Engineer: What surface does this antibody Fv cover on its target, the CSD domain-containing protein from Chondromyces?

Analyst: A face of strands and adjoining loops, mixing hydrophobic and charged side chains. The structures and binding effects are all predictions, with no binder made or tested.

Engineer: The target is: MATGTVFYFSKDKGMGVIKQDGDDAQVRVLAADIEEPETKHLITGQKVEFEVSAGAEALRALNVRVV

The starting design is: VH: EVQLLESGGGLVQPGGSLRLSCAASGFNFGEYYMSWVRQAPGKGLEWVSAIDGDGSSTYYADSVKGRFTISRDNSKNTLYLQMNSLRAEDTAVYYCARGTDIDFFNFYLWGRGTLVTVSS VL: QSVLTQPPSVSAAPGQKVTISCSGSSSNGGILFVSWYQQLPGTAPKLLIYDNNFRPSGIPDRFSGSKSGTSATLGITGLQTGDEADYYCGTYDFGSDSFVFGGGTKLTVL

Here is the predicted structure of the unmutated complex.
Amino acid sequence: MATGTVFYFSKDKGMGVIKQDGDDAQVRVLAADIEEPETKHLITGQKVEFEVSAGAEALRALNVRVV
Amino acid sequence: EVQLLESGGGLVQPGGSLRLSCAASGFNFGEYYMSWVRQAPGKGLEWVSAIDGDGSSTYYADSVKGRFTISRDNSKNTLYLQMNSLRAEDTAVYYCARGTDIDFFNFYLWGRGTLVTVSS
Amino acid sequence: QSVLTQPPSVSAAPGQKVTISCSGSSSNGGILFVSWYQQLPGTAPKLLIYDNNFRPSGIPDRFSGSKSGTSATLGITGLQTGDEADYYCGTYDFGSDSFVFGGGTKLTVL
């Protein structure tokens, strides 16, 4: 379980960037991976919990929840 | 063996049209964003266009918007670039490049390129 | 829009270290998920670094990437004559929904 802060999110594109706590790594977030049932977007500055996909081609946040 | 192979380049007059193809093999083509990237002789790389895995989202550089159309046929593992209203500044080697399954923020796999020359 | 500025050329002797800079504009998120590409003479580009500092399989650890603010750096240690190539940085521009390459840096190994 990782934590971070939303750096940028585009509602129109359904994607954004989380700055991970600790090492400031940039991690992609997709609207489809946001666990909030009614809200498929994030707002800059929100604190989030998530799992990081360790895929070789791209870092991606999964099961993203606003905390 | 994972490969991308471009074809369809050639000599064309200004105002003309040309269609490029990129044949993919050795990976699940329909999972990936694909891009076209071009390089004018002696110049740097310029991203041209991208398309998502199922073809529902397309993206274009401002320099080609309205003139070029990216498409794909996943049943044939082939990416296309329809180029219309060609100009001299479109002269370049055109590369087919594979992004990731979720975006086109990097390009792991590249073809060898195909040369397009726009000249009288 | 989008401007990724690289020095046009750098040079160093075999065995030395070199760095290549890539500076972005400060537009909305303009230098995120930086990637680096090597283009050997007469060949297609090859991915060296993705997502700022990760190496794909097969890229030796003498290639490294880093990013601070709107600037990114490719580091190459233990220079070899085979490293003589053009090097490009790239980033996705969230503002324009487009990908942008830097102008390229020619590395000469003397």

Numbering is sequential along each chain. Binder residues are marked heavy or light, and the rest are the target's.

The first design combines heavy Y32R, R98D and T100D with light L32S. Heavy Y32 grazes E57, heavy R98 forms a salt bridge with it, and heavy T100 packs against it. Light L32 rests on F7 and Q26.

Analyst: Predicted affinity falls. None of the new heavy residues holds E57, and light S32 shifts to V17. Replacing a salt bridge with acids near a glutamate probably contributes.

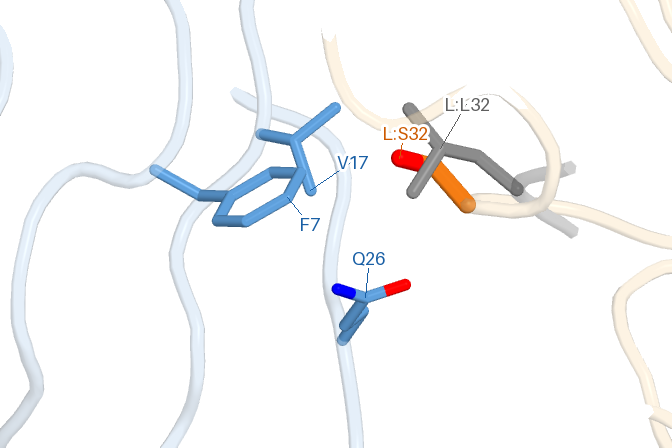
Light L32S near target F7, V17 and Q26, with the old side chain gray, the new orange and target residues blue. These views use one predicted model apiece and draw its polar contacts as dashes; the description keeps to bonds found in a majority of the models.

Engineer: What about heavy Y32R with heavy I102D? In CDR-H3, heavy I102 lies against R28, L30 and R60.

Analyst: That is computed to be strongly unfavorable. Heavy R32 pairs with E57 and heavy D102 with R60, but the isoleucine's packing disappears, as does the backbone hydrogen bond from light F33 to Q26. Exposed salt bridges may poorly repay lost packing.

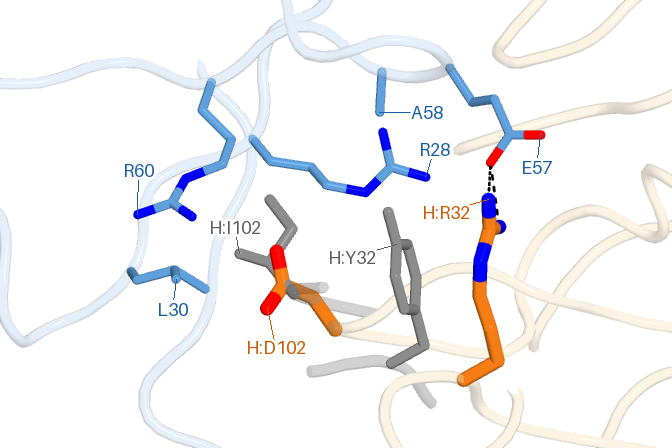
Heavy I102D and Y32R near target R28, L30, E57 and R60.

Engineer: And heavy Y108F with light F54R? Heavy Y108 packs on E57 and hydrogen-bonds to the A56 backbone, while light F54, in CDR-L2, contacts L59.

Analyst: This design ranks better and becomes the parent. Heavy F108 keeps the packing without the hydrogen bond, and light R54 still meets L59. The contacts don't explain the gain.

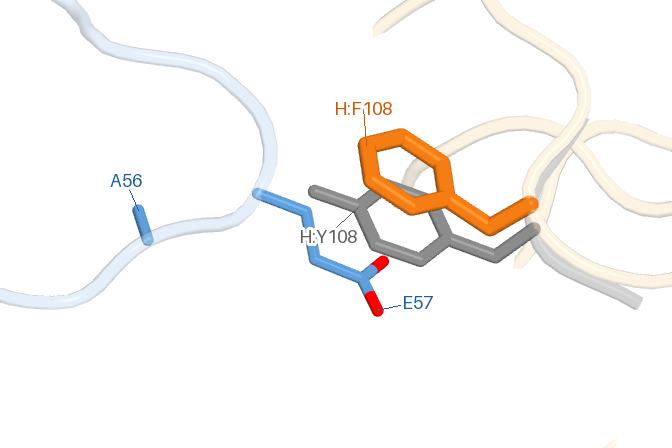
Heavy Y108F near target A56 and E57.

Engineer: Now light R54Y and F94Y. Light R54 sits on L59, and light F94, in CDR-L3, covers Y8, M15 and V17.

Analyst: The pair is predicted to be deleterious. Light Y54 only brushes L59, and light Y94 retains just Y8. Its hydroxyl may suit that hydrophobic patch poorly.

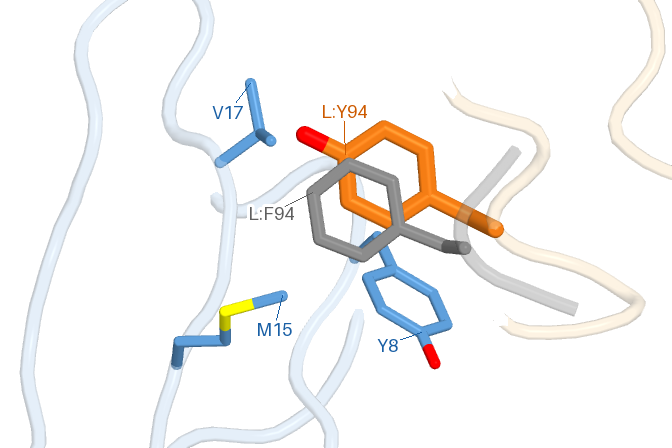
Light F94Y near target Y8, M15 and V17.

Engineer: How do heavy D103I and light N52T fare? Heavy D103 forms a salt bridge with R28, and light N52 hydrogen-bonds to Q26.

Analyst: Predicted affinity falls sharply. Heavy I103 packs on R28 and A58, and light T52 on D24. Both polar interactions are gone, and nonpolar contact seems a poor replacement.

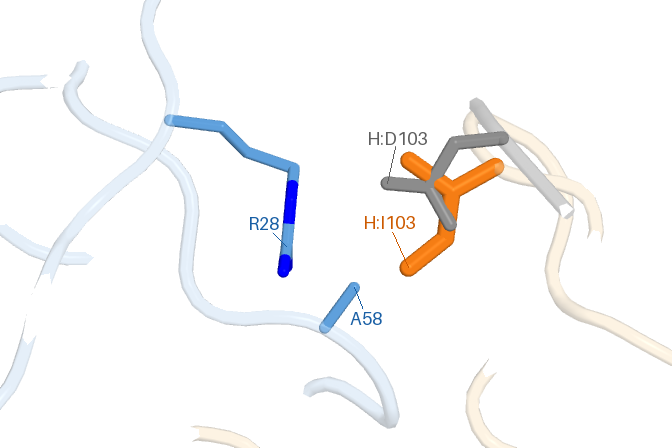
Heavy D103I near target R28 and A58.

Engineer: Take heavy D52N and F105D with light I31L and L32V. Heavy D52 has no stable contact, and heavy F105 rests on M15. In CDR-L1, light I31 skims Q26 and light L32 touches F7.

Analyst: It is a poorer predicted binder. Heavy D105 leaves M15 to pair with R28, light V32 moves to V17, and light F33 loses its hydrogen bond to Q26. Uncovering M15 is one plausible cost.

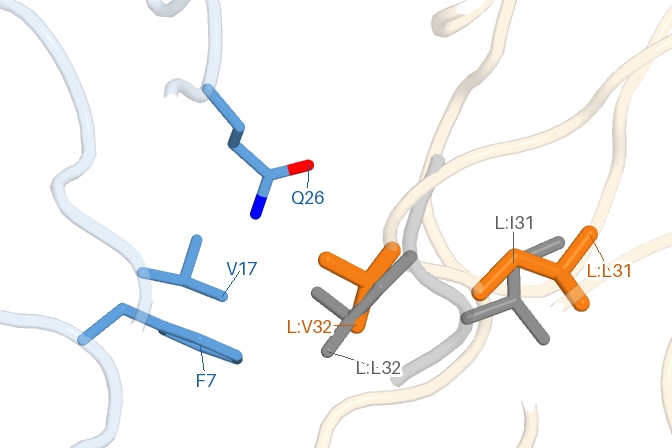
Light L32V and I31L near target F7, V17 and Q26.

Engineer: Next come heavy I102V, D103S and N106I with light Y92K. Heavy I102 packs on R28, L30, A58 and R60, and heavy D103 pairs with R28. Heavy N106 barely reaches R28, and light Y92 barely reaches K13.

Analyst: This ranks far worse. No reliable pose emerges, so the new contacts are unknown. Removing an acid and trimming a hydrophobic side chain beside R28 could be responsible.

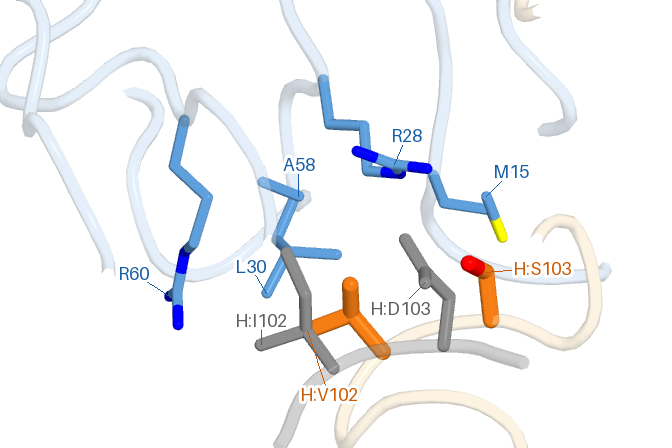
Heavy I102V and D103S near target R28, L30, A58 and R60.

Engineer: What of heavy F108N with light F33S, D51N and D97L? Heavy F108 contacts E57, and light F33 spans V17, Q26, V27 and R28. Light D51 and D97 form salt bridges with R28 and K13, respectively.

Analyst: The set is predicted to be severely deleterious, and the binder's placement is uncertain. Stripping aromatic rings and acids together probably removes too much support.

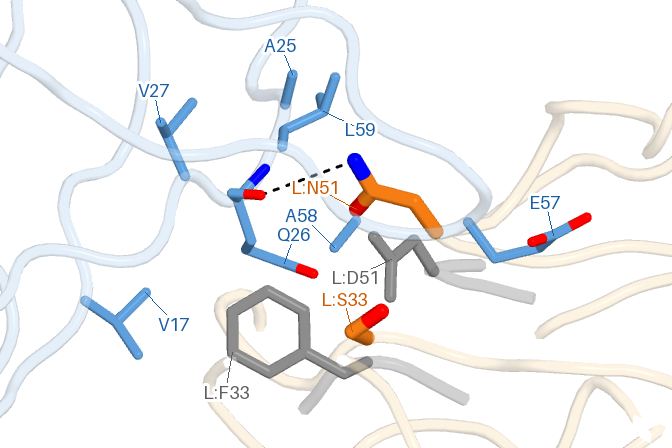
Light F33S and D51N near target V17, Q26, V27 and L59.

Engineer: And heavy N106G with light D51E? Heavy N106 grazes R28, which light D51 holds by a salt bridge.

Analyst: The change is predicted to be neutral, so the parent stays. Heavy G106 makes no steady contact, while light E51 preserves the bridge. Either acid appears able to serve.

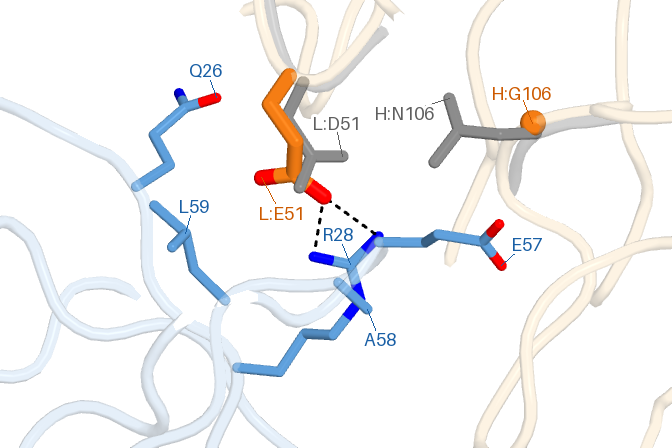
Light D51E and heavy N106G near target Q26, R28 and E57.

Engineer: Consider heavy N106W with light N28L. Heavy N106 hardly meets R28, and light N28 hardly meets F7 and Y8.

Analyst: The design ranks worse. Heavy W106 packs on R28 and hydrogen-bonds to the E57 backbone, and light L28 settles on F7 and Y8. However, heavy T100, heavy D103 and light F33 each lose contact in part, suggesting that the new side chains disturb their neighbors.

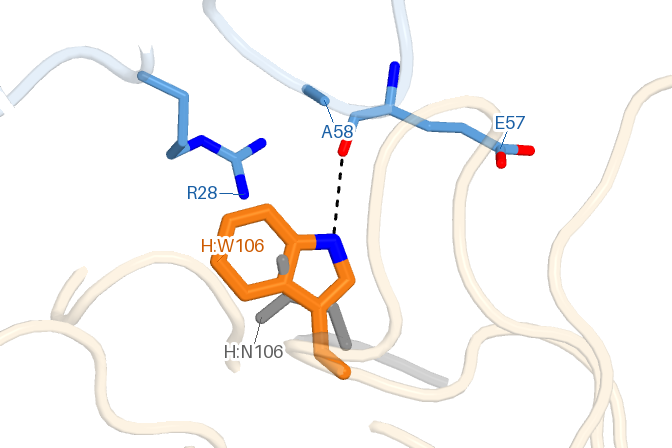
Heavy N106W near target R28, E57 and A58.

Engineer: What happens with heavy D103L and F108I, where the aspartate pairs with R28 and the ring lies on E57?

Analyst: That makes a much poorer predicted binder. Heavy L103 turns to M15, and heavy I108 has no stable contact. Every design lacking heavy D103 drops steeply, which points to its charge, though other substitutions always accompany the loss.

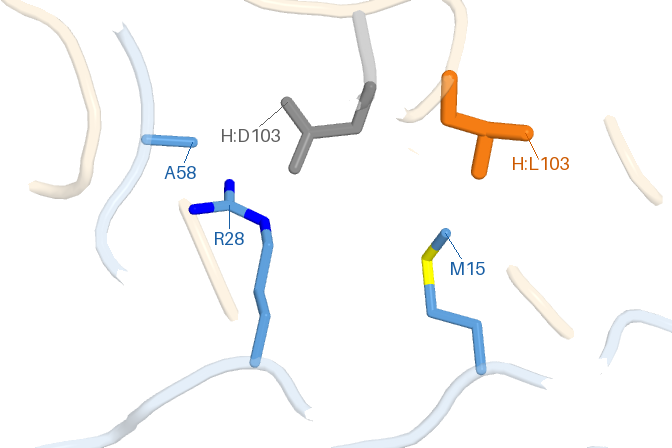
Heavy D103L near target M15, R28 and A58.

Engineer: Then heavy T100N and light Y50W. Heavy T100 touches E57 and A58, and light Y50, a framework residue, touches E57.

Analyst: Predicted affinity rises, and this is the new parent. Heavy N100 hydrogen-bonds to the E57 backbone, while light W50 spreads across A56, E57 and A58. An amide and a broad ring plausibly suit a loop whose alanines leave its backbone accessible.

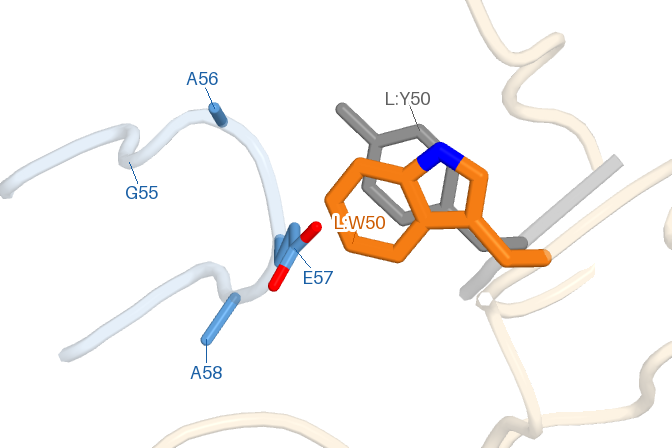
Light Y50W near target G55, A56, E57 and A58.

Engineer: Suppose heavy Y59G and N106Q join light I31L and L32V. Heavy Y59 has no steady contact, heavy N106 brushes R28, light I31 brushes Q26, and light L32 packs on F7 and Q26.

Analyst: The combination is computed to be favorable and is carried forward. Heavy Q106 hydrogen-bonds to R28, perhaps through its longer reach. Light L31 makes a backbone hydrogen bond to Q26, and light V32 covers F7 and V17. The same light substitutions appear in an earlier, poorer design, so context seems to matter.

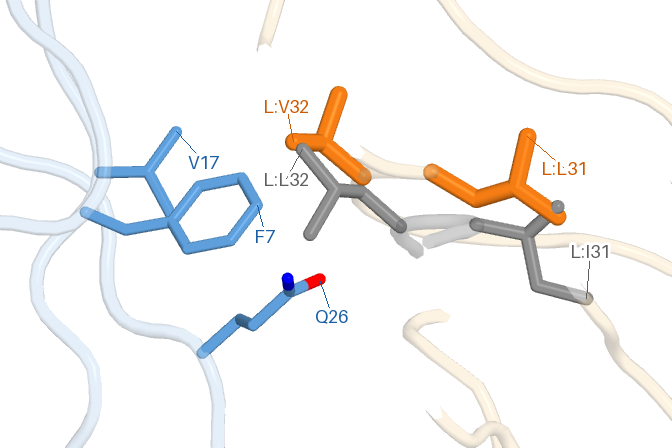
Light L32V and I31L near target F7, V17 and Q26.

Engineer: How about heavy N100S and F105E? Heavy N100 bonds to the E57 backbone, and heavy F105 lies on M15.

Analyst: Predicted affinity falls steeply. Heavy S100 only skims E57 and A58, and heavy E105 abandons M15 for R28. As with heavy F105D, another acid for R28 apparently fails to compensate for what is lost.

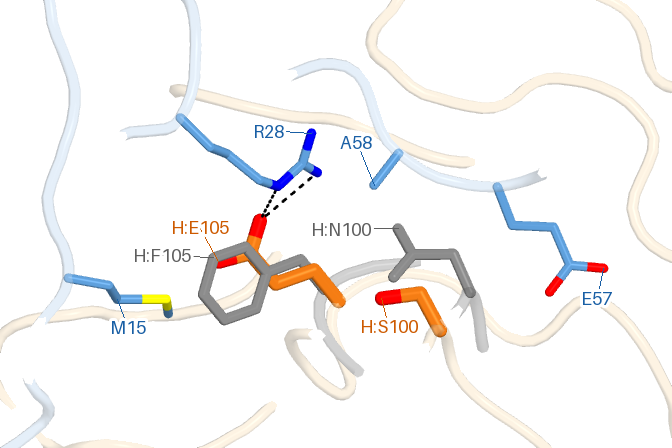
Heavy N100S and F105E near target M15, R28, E57 and A58.

Engineer: And heavy F108Y with light F94Y? Heavy F108 packs on E57, and light F94 now covers Y8, S10, M15, G16 and V17.

Analyst: Together they are computed to be unfavorable. Heavy Y108 adds a hydrogen bond to the E57 backbone, but light Y94 touches only F7 and Y8. Again the tyrosine leaves M15 and V17, a likely cost.

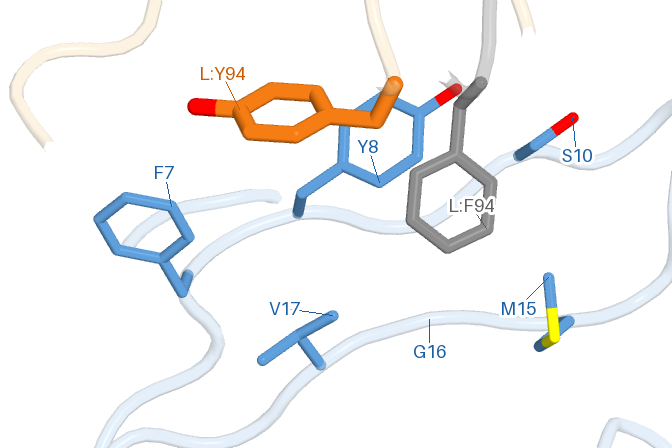
Light F94Y near target F7, Y8, M15 and V17.

Engineer: What about heavy F108R and light W50M? Heavy F108 meets E57, and light W50 lies along A56, E57 and A58.

Analyst: This ranks worse than the parent. Heavy R108 hydrogen-bonds to the E57 backbone, but heavy N100 loses its own bond there and light M50 makes no lasting contact. A flexible chain probably cannot replace the flat ring.

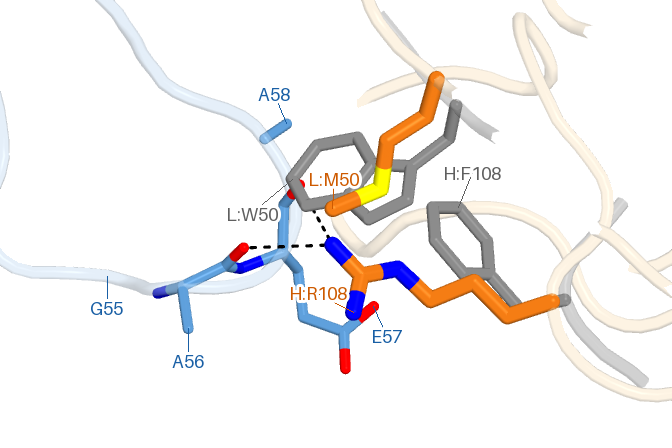
Light W50M and heavy F108R near target G55, A56, E57 and A58.

Engineer: Which design is best overall?

Analyst: The one carrying heavy Y59G, T100N, N106Q and Y108F with light I31L, L32V, Y50W and F54R. It ranks far better than the start, with a confidently predicted interface.

Its sequence is: VH: EVQLLESGGGLVQPGGSLRLSCAASGFNFGEYYMSWVRQAPGKGLEWVSAIDGDGSSTGYADSVKGRFTISRDNSKNTLYLQMNSLRAEDTAVYYCARGNDIDFFQFFLWGRGTLVTVSS VL: QSVLTQPPSVSAAPGQKVTISCSGSSSNGGLVFVSWYQQLPGTAPKLLIWDNNRRPSGIPDRFSGSKSGTSATLGITGLQTGDEADYYCGTYDFGSDSFVFGGGTKLTVL

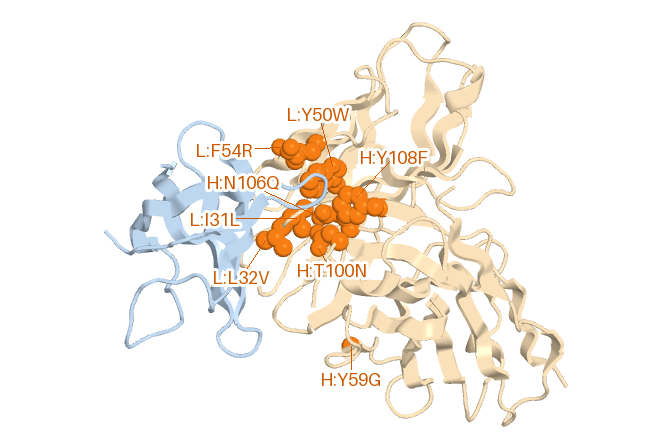
The final complex, with the target pale blue, the binder pale orange and side chains that differ from the start as orange spheres.

Engineer: So what does this target want from a binder?

Analyst: Substitutions come in groups, so individual roles are inferred. Around R28, the predictions favor acids at heavy 103 and light 51, isoleucine at heavy 102 and glutamine at heavy 106. For the loop around E57, they favor arginine at heavy 98, asparagine at heavy 100, phenylalanine at heavy 108 and tryptophan at light 50. On the strands, they favor phenylalanines at light 33, light 94 and heavy 105 covering V17 and M15, with hydrogen bonds to Q26 from light 31, 33 and 52.

They disfavor removing heavy D103, placing acids near E57, adding a hydroxyl at light 94, and trading hydrophobic packing at heavy 102 or 105 for extra salt bridges.